# Mutating a minibinder against an FMN-binding protein

The target was an FMN-binding protein from Thiodiazotropha.

Target sequence: MKQKLKKIFGHKYPGLRIRYWTNDENTDQTAWILNEIGKVKPITFGVVVNNHQIASIAVLVFRESRGWEIKQTFFSDQFVGASLTERLRLNRHIDSISGATLSVIAMKKVARAALYLSRQVRLTSPAVSIKPNGDSSG

Starting binder: MTLEEFWDYLDALDEEEDRHPEVIAFVKKFFAKKGKYFNISVVGSVEAELSNDPEENRKISRRMRETLREMAQ

Nothing was measured: all structures and effects on binding were computed predictions.

## K36I, A48K and E49V

Binder K36 and E49 made backbone hydrogen bonds with target T22 and I130, respectively, while A48 rested against that same I130. The variant came out far behind the starting design in the prediction. It could not be placed reliably on the target, so no contacts explained the loss.

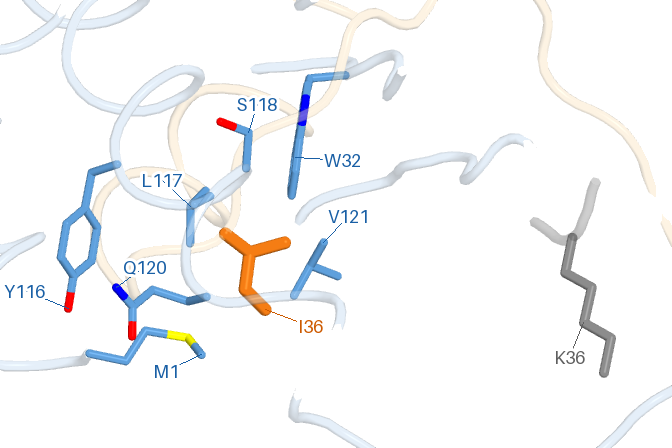
K36I overlaid on the earlier pose, with the old side chain gray, the new one orange, and target residues including W32, L117 and V121 blue. In every panel, a dashed line is a polar contact in that particular model; the description keeps to bonds found in a majority of the models.

## V23P, K33L and R65N

Binder V23 touched target L60, R65 touched target L16, and K33 had no regular partner. Predicted binding was greatly reduced, and no dependable complex emerged. Proline may have disrupted the binder's second helix, although its effect was not isolated.

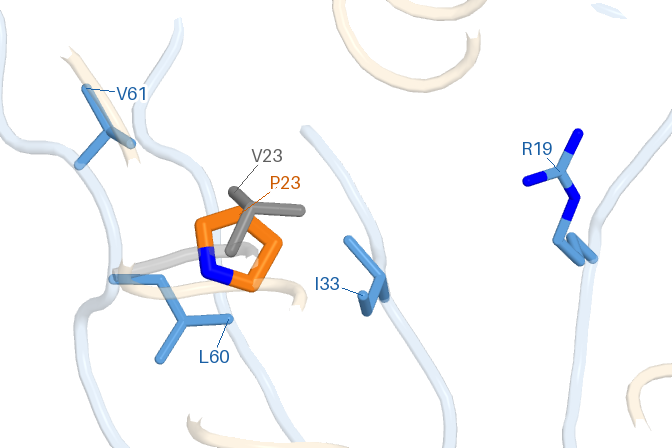
V23P with target R19, I33, L60 and V61.

## D14E and K36I

Binder D14 formed a salt bridge with target R17, and K36 bonded to the backbone of target T22. The pair was predicted to be very harmful, leaving the binder's placement uncertain. A second failure involving K36I cast suspicion on isoleucine in this loop, without proving it responsible.

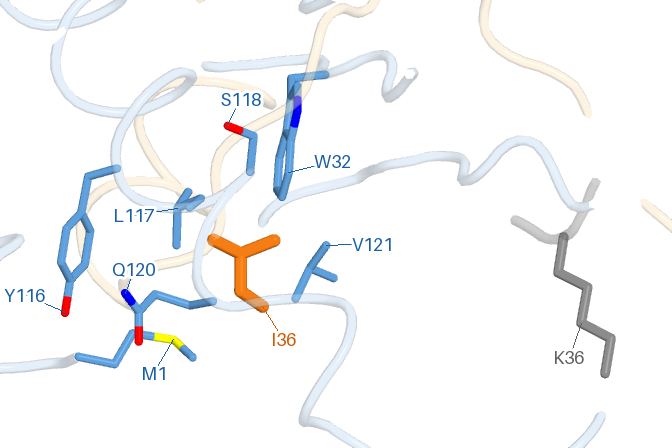
K36I superimposed on the earlier pose, with target M1, W32 and L117.

## E22Y and I40M

Binder E22 lay against target L60, while I40 touched target Y20 and paired with the backbone of target I18. These mutations were predicted to destabilize the complex severely. With no credible arrangement to inspect, the cause remained unclear.

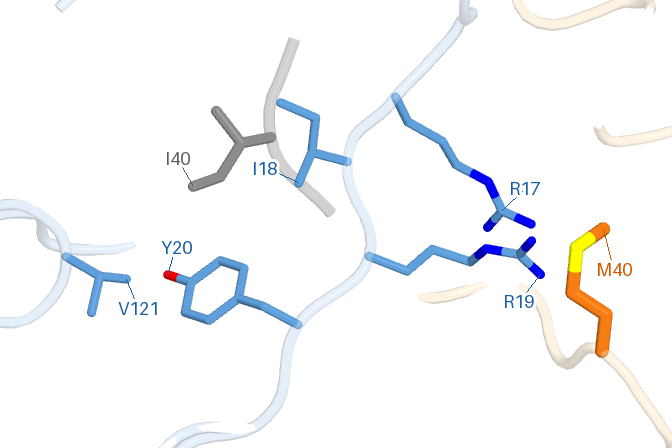
I40M overlaid on the earlier pose, with target R17, I18, R19 and Y20.

## F30V and K36Y

The ring of binder F30 met target W21, A31 and V48, and K36 had its backbone bond to target T22. Predicted binding was reduced. In a shifted pose, V30 no longer reached target V48, while Y36 lay against target W21, T22, N23, Q29 and T30 without the backbone bond. The added packing apparently did not repay those losses.

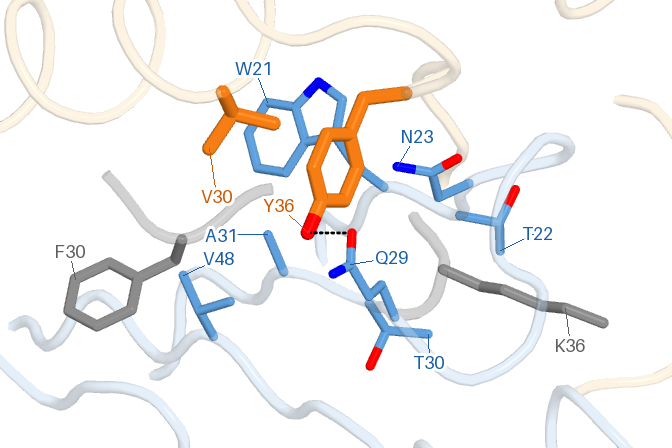
K36Y and F30V with target W21, T22, Q29 and V48, the old binder overlaid on the new pose.

## F31M and E47V

Binder F31 grazed target W21, whereas E47 touched target P126 and made backbone bonds with target V128 and I130. The variant fell behind in the prediction. M31 found no lasting partner, V47 retained only P126, and binder S45 and E49 also lost backbone bonds. Fraying of the second strand's pairing with the target was a likely cause.

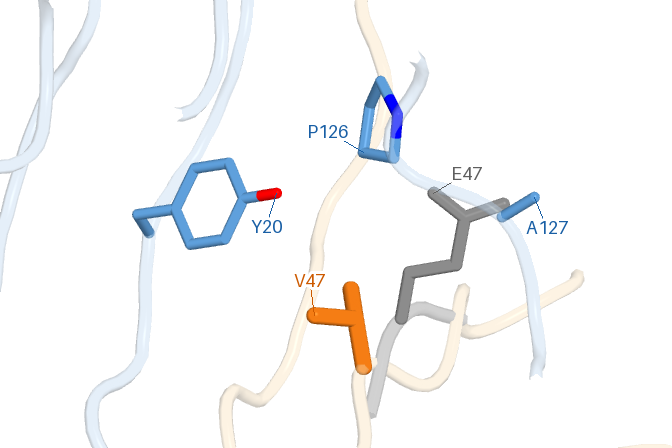
E47V with target Y20, P126 and A127, the old binder overlaid on the new pose.

## N39Y and E56Q

Binder N39 rested on target R17, and E56 brushed target N133 and G134. Predicted binding improved, and this variant replaced the starting design as the incumbent. Y39 still met R17, Q56 stayed peripheral, and binder F6 gained contacts with target Y13 and G15. An aromatic ring may have offered arginine a broader surface, but neither mutation was tested alone.

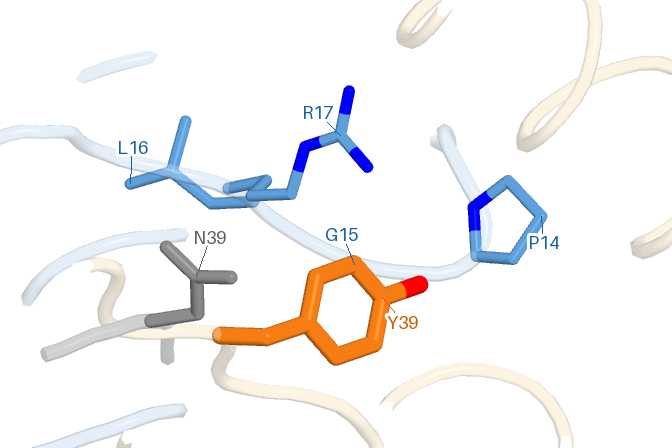
N39Y with target P14, G15, L16 and R17, the old binder overlaid on the new pose.

## D11Y and I40R

In the incumbent, D11 formed a salt bridge with target R17, while I40 touched target M1 and L5 and bonded to the backbone of target L16. The mutations were predicted to be harmful. Y11 exchanged the salt bridge for packing against L16, and R40 lost L5 and moved its backbone bond to target I18. Removing an acid and adding a base probably suited this arginine-bearing surface poorly.

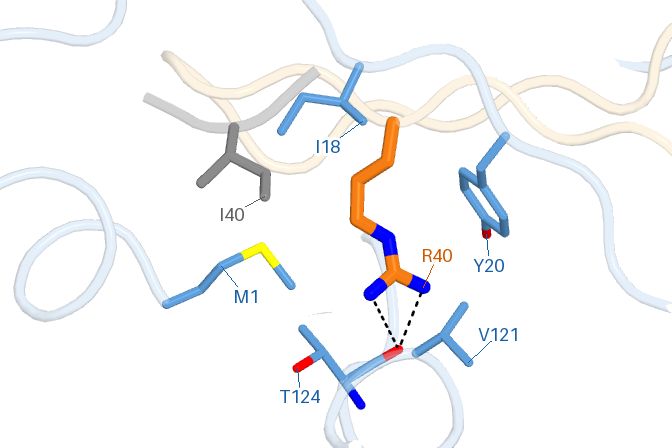
I40R with target M1, I18 and Y20, the old binder overlaid on the new pose.

## K36E, Y39W and Q56T

Binder K36 now paired with the backbone of target Y20, Y39 lay against target R17, and Q56 skimmed target P132 and N133. The prediction put this variant far behind the incumbent. No trustworthy pose was found, and the effects of the charge reversal, larger ring and threonine could not be separated.

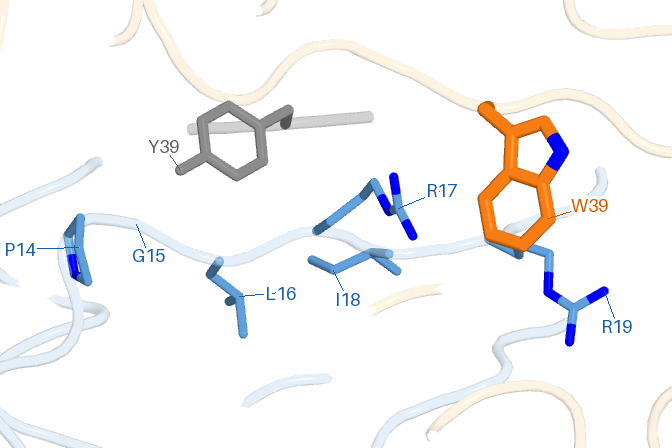
Y39W overlaid on the earlier pose, with target L16, R17, I18 and R19.

## E16V

E16, in the binder's first helix, formed a salt bridge with target R63. This single mutation sharply reduced predicted binding and left the complex ill defined. Valine cannot pair with arginine and favors helices less than glutamate does, so both charge and helix stability may have mattered.

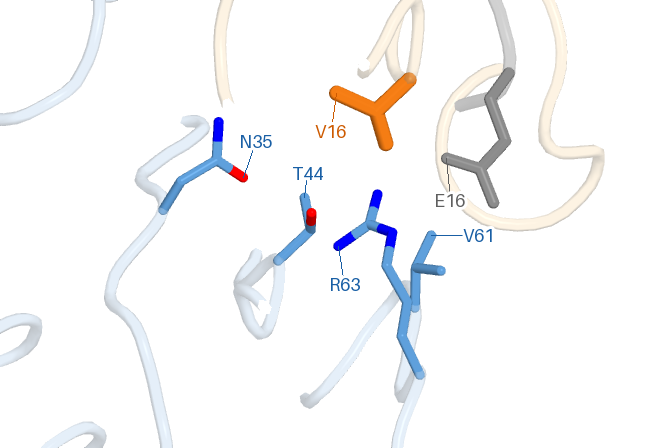
E16V with target N35, T44, V61 and R63.

## E47R

Binder E47 hydrogen-bonded to target Y20, touched target P126, and paired with the backbone of target V128 and I130. Arginine was predicted to stabilize the complex and was carried forward. R47 kept all those contacts and also packed against Y20, while contacts along the binder's first helix rearranged. Its long chain and flat, cationic tip plausibly suited the aromatic ring.

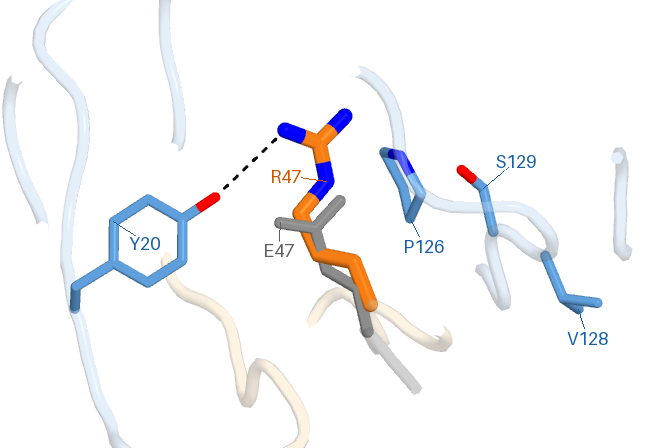
E47R with target Y20, P126, V128 and S129.

## F30M and I60M

Binder F30 covered target W21, A31 and V48, and I60 touched target P132. Together the mutations were predicted to be strongly destabilizing. M30 lost V48 but gained a backbone hydrogen bond with W21, and M60 added target I130. These mixed changes did not explain so large a loss.

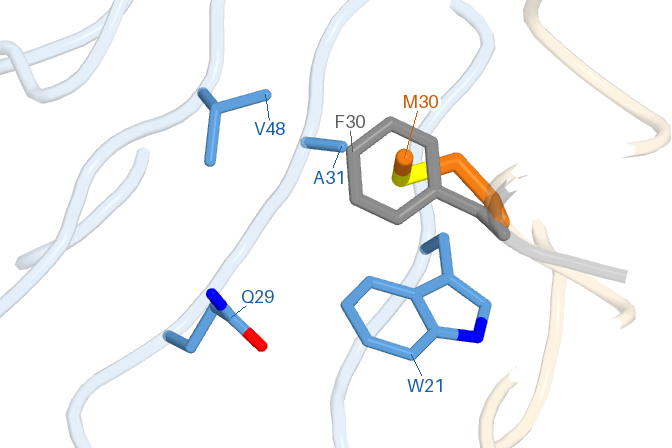
F30M with target W21, Q29, A31 and V48.

## H20N, F30Q and Y37K

Binder H20 touched target V61, F30 met target W21, A31 and V48, and Y37 lay against target R19 and W21, hydrogen-bonding to the former. The variant came out ahead in the prediction and became the incumbent. N20 kept V61, Q30 kept W21 and A31, and K37 traded the tyrosine's contacts for a backbone bond with target T22. Altered strand pairing may have helped, though no mutation could be credited alone. Contact between binder position 30 and target V48 appeared dispensable.

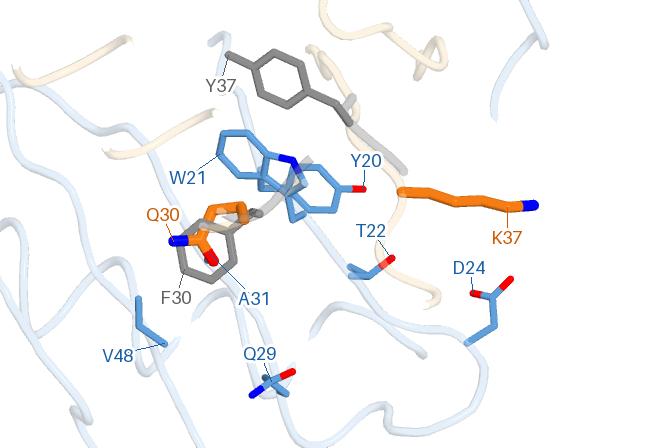
F30Q and Y37K with target Y20, W21, T22 and A31.

## E17H, N20D and Q30V

Binder E17 formed salt bridges with target R19 and R63 and a hydrogen bond with target T44. N20 touched target V61, and Q30 target W21 and A31. Predicted binding dropped steeply. H17 managed only a hydrogen bond to R63, D20 hardly reached the target, and V30 switched to target V48. Binder E16 also lost its salt bridge, making the dismantled charge network a likely cause.

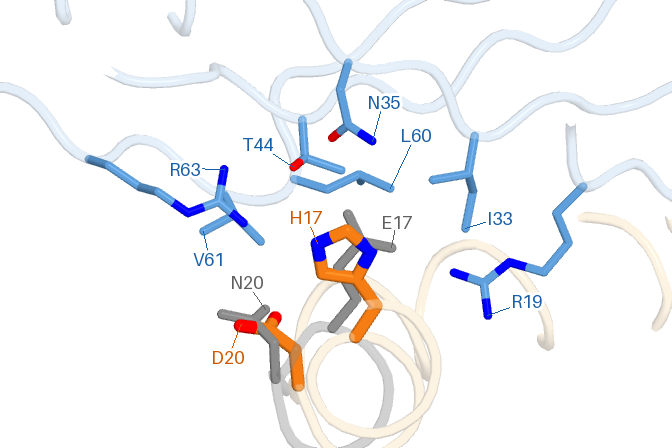
E17H and N20D with target R19, T44, V61 and R63.

## K33N and K37F

Binder K33 had no persistent contact, while K37 bonded to the backbone of target T22. This variant trailed the incumbent by a wide margin in the prediction. N33 grazed target N23 and Q29, F37 leaned on target W21, and the T22 bond passed to binder K36. The strand seemed to have slipped by one residue, perhaps into a less favorable alignment.

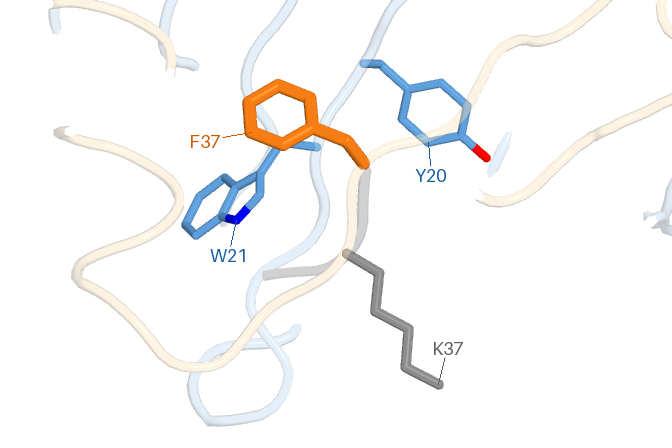
K37F with target Y20 and W21, the old binder overlaid on the new pose.

## F31Y, K36E and L50K

Binder F31 and K36 both touched target W21, with K36 also reaching target N23 and Q29. L50 rested on target R19. The combination was predicted to do great harm, and no reliable binding geometry remained. A lysine beside R19 might have been repelled, but K36E had also appeared in an earlier failure.

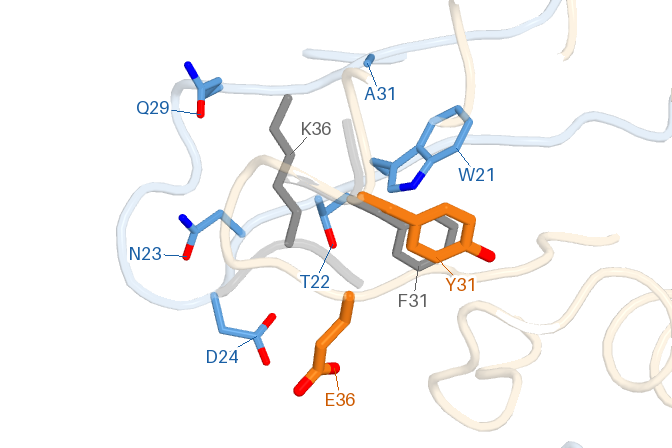
K36E and F31Y overlaid on the earlier pose, with target W21, N23, D24 and Q29.

## Y39I

By this stage, binder Y39 lay against target Y20 and paired with its backbone. Isoleucine alone greatly reduced predicted binding. I39 touched target R17 instead, and binder F26 and K36 lost hold of target W21. Tyrosine probably helped keep the strand aligned in a way that the smaller, branched side chain could not.

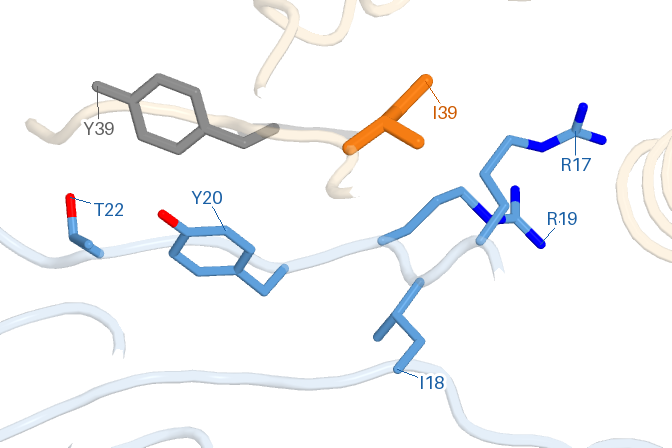
Y39I with target R17, I18, R19 and Y20.

## The final design and what the target favored

The best design carried H20N, F30Q, Y37K, N39Y, E47R and E56Q. It came out far ahead of the start in the prediction, with a confidently modelled interface.

Final binder: MTLEEFWDYLDALDEEEDRNPEVIAFVKKQFAKKGKKFYISVVGSVRAELSNDPEQNRKISRRMRETLREMAQ

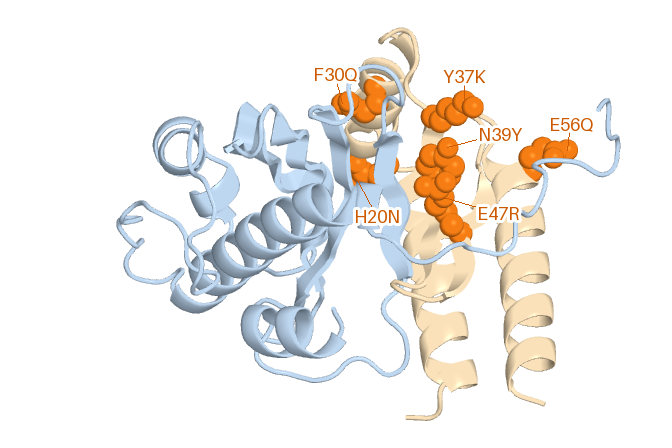
The final complex, with the target pale blue, the binder pale orange and the mutated side chains as orange spheres.

The predictions favored an acidic first helix, with binder D11, D14, E16, E17 and D18 facing target R17, R19 and R63. Of these acids, only E16 was tested alone. The second helix supplied nonpolar packing: V23, F26, V27 and F31 covered a patch comprising target W21, I33, V48 and L60.

Along the first strand, the favored design joined binder K37, Y39, S41 and the following loop's V43 to the backbone of target T22, Y20, I18 and L16. Single mutations supported tyrosine over isoleucine at binder position 39 and arginine over glutamate at 47, both against target Y20. Binder N20, Q30, K37 and Q56 had support only in combinations.

The predictions argued against replacing the arginine-facing acids with neutral residues or disturbing the backbone pairing of either strand. Proline in the second helix, isoleucine or glutamate at position 36, and valine or methionine at 30 were also disfavored, though always in company with other mutations.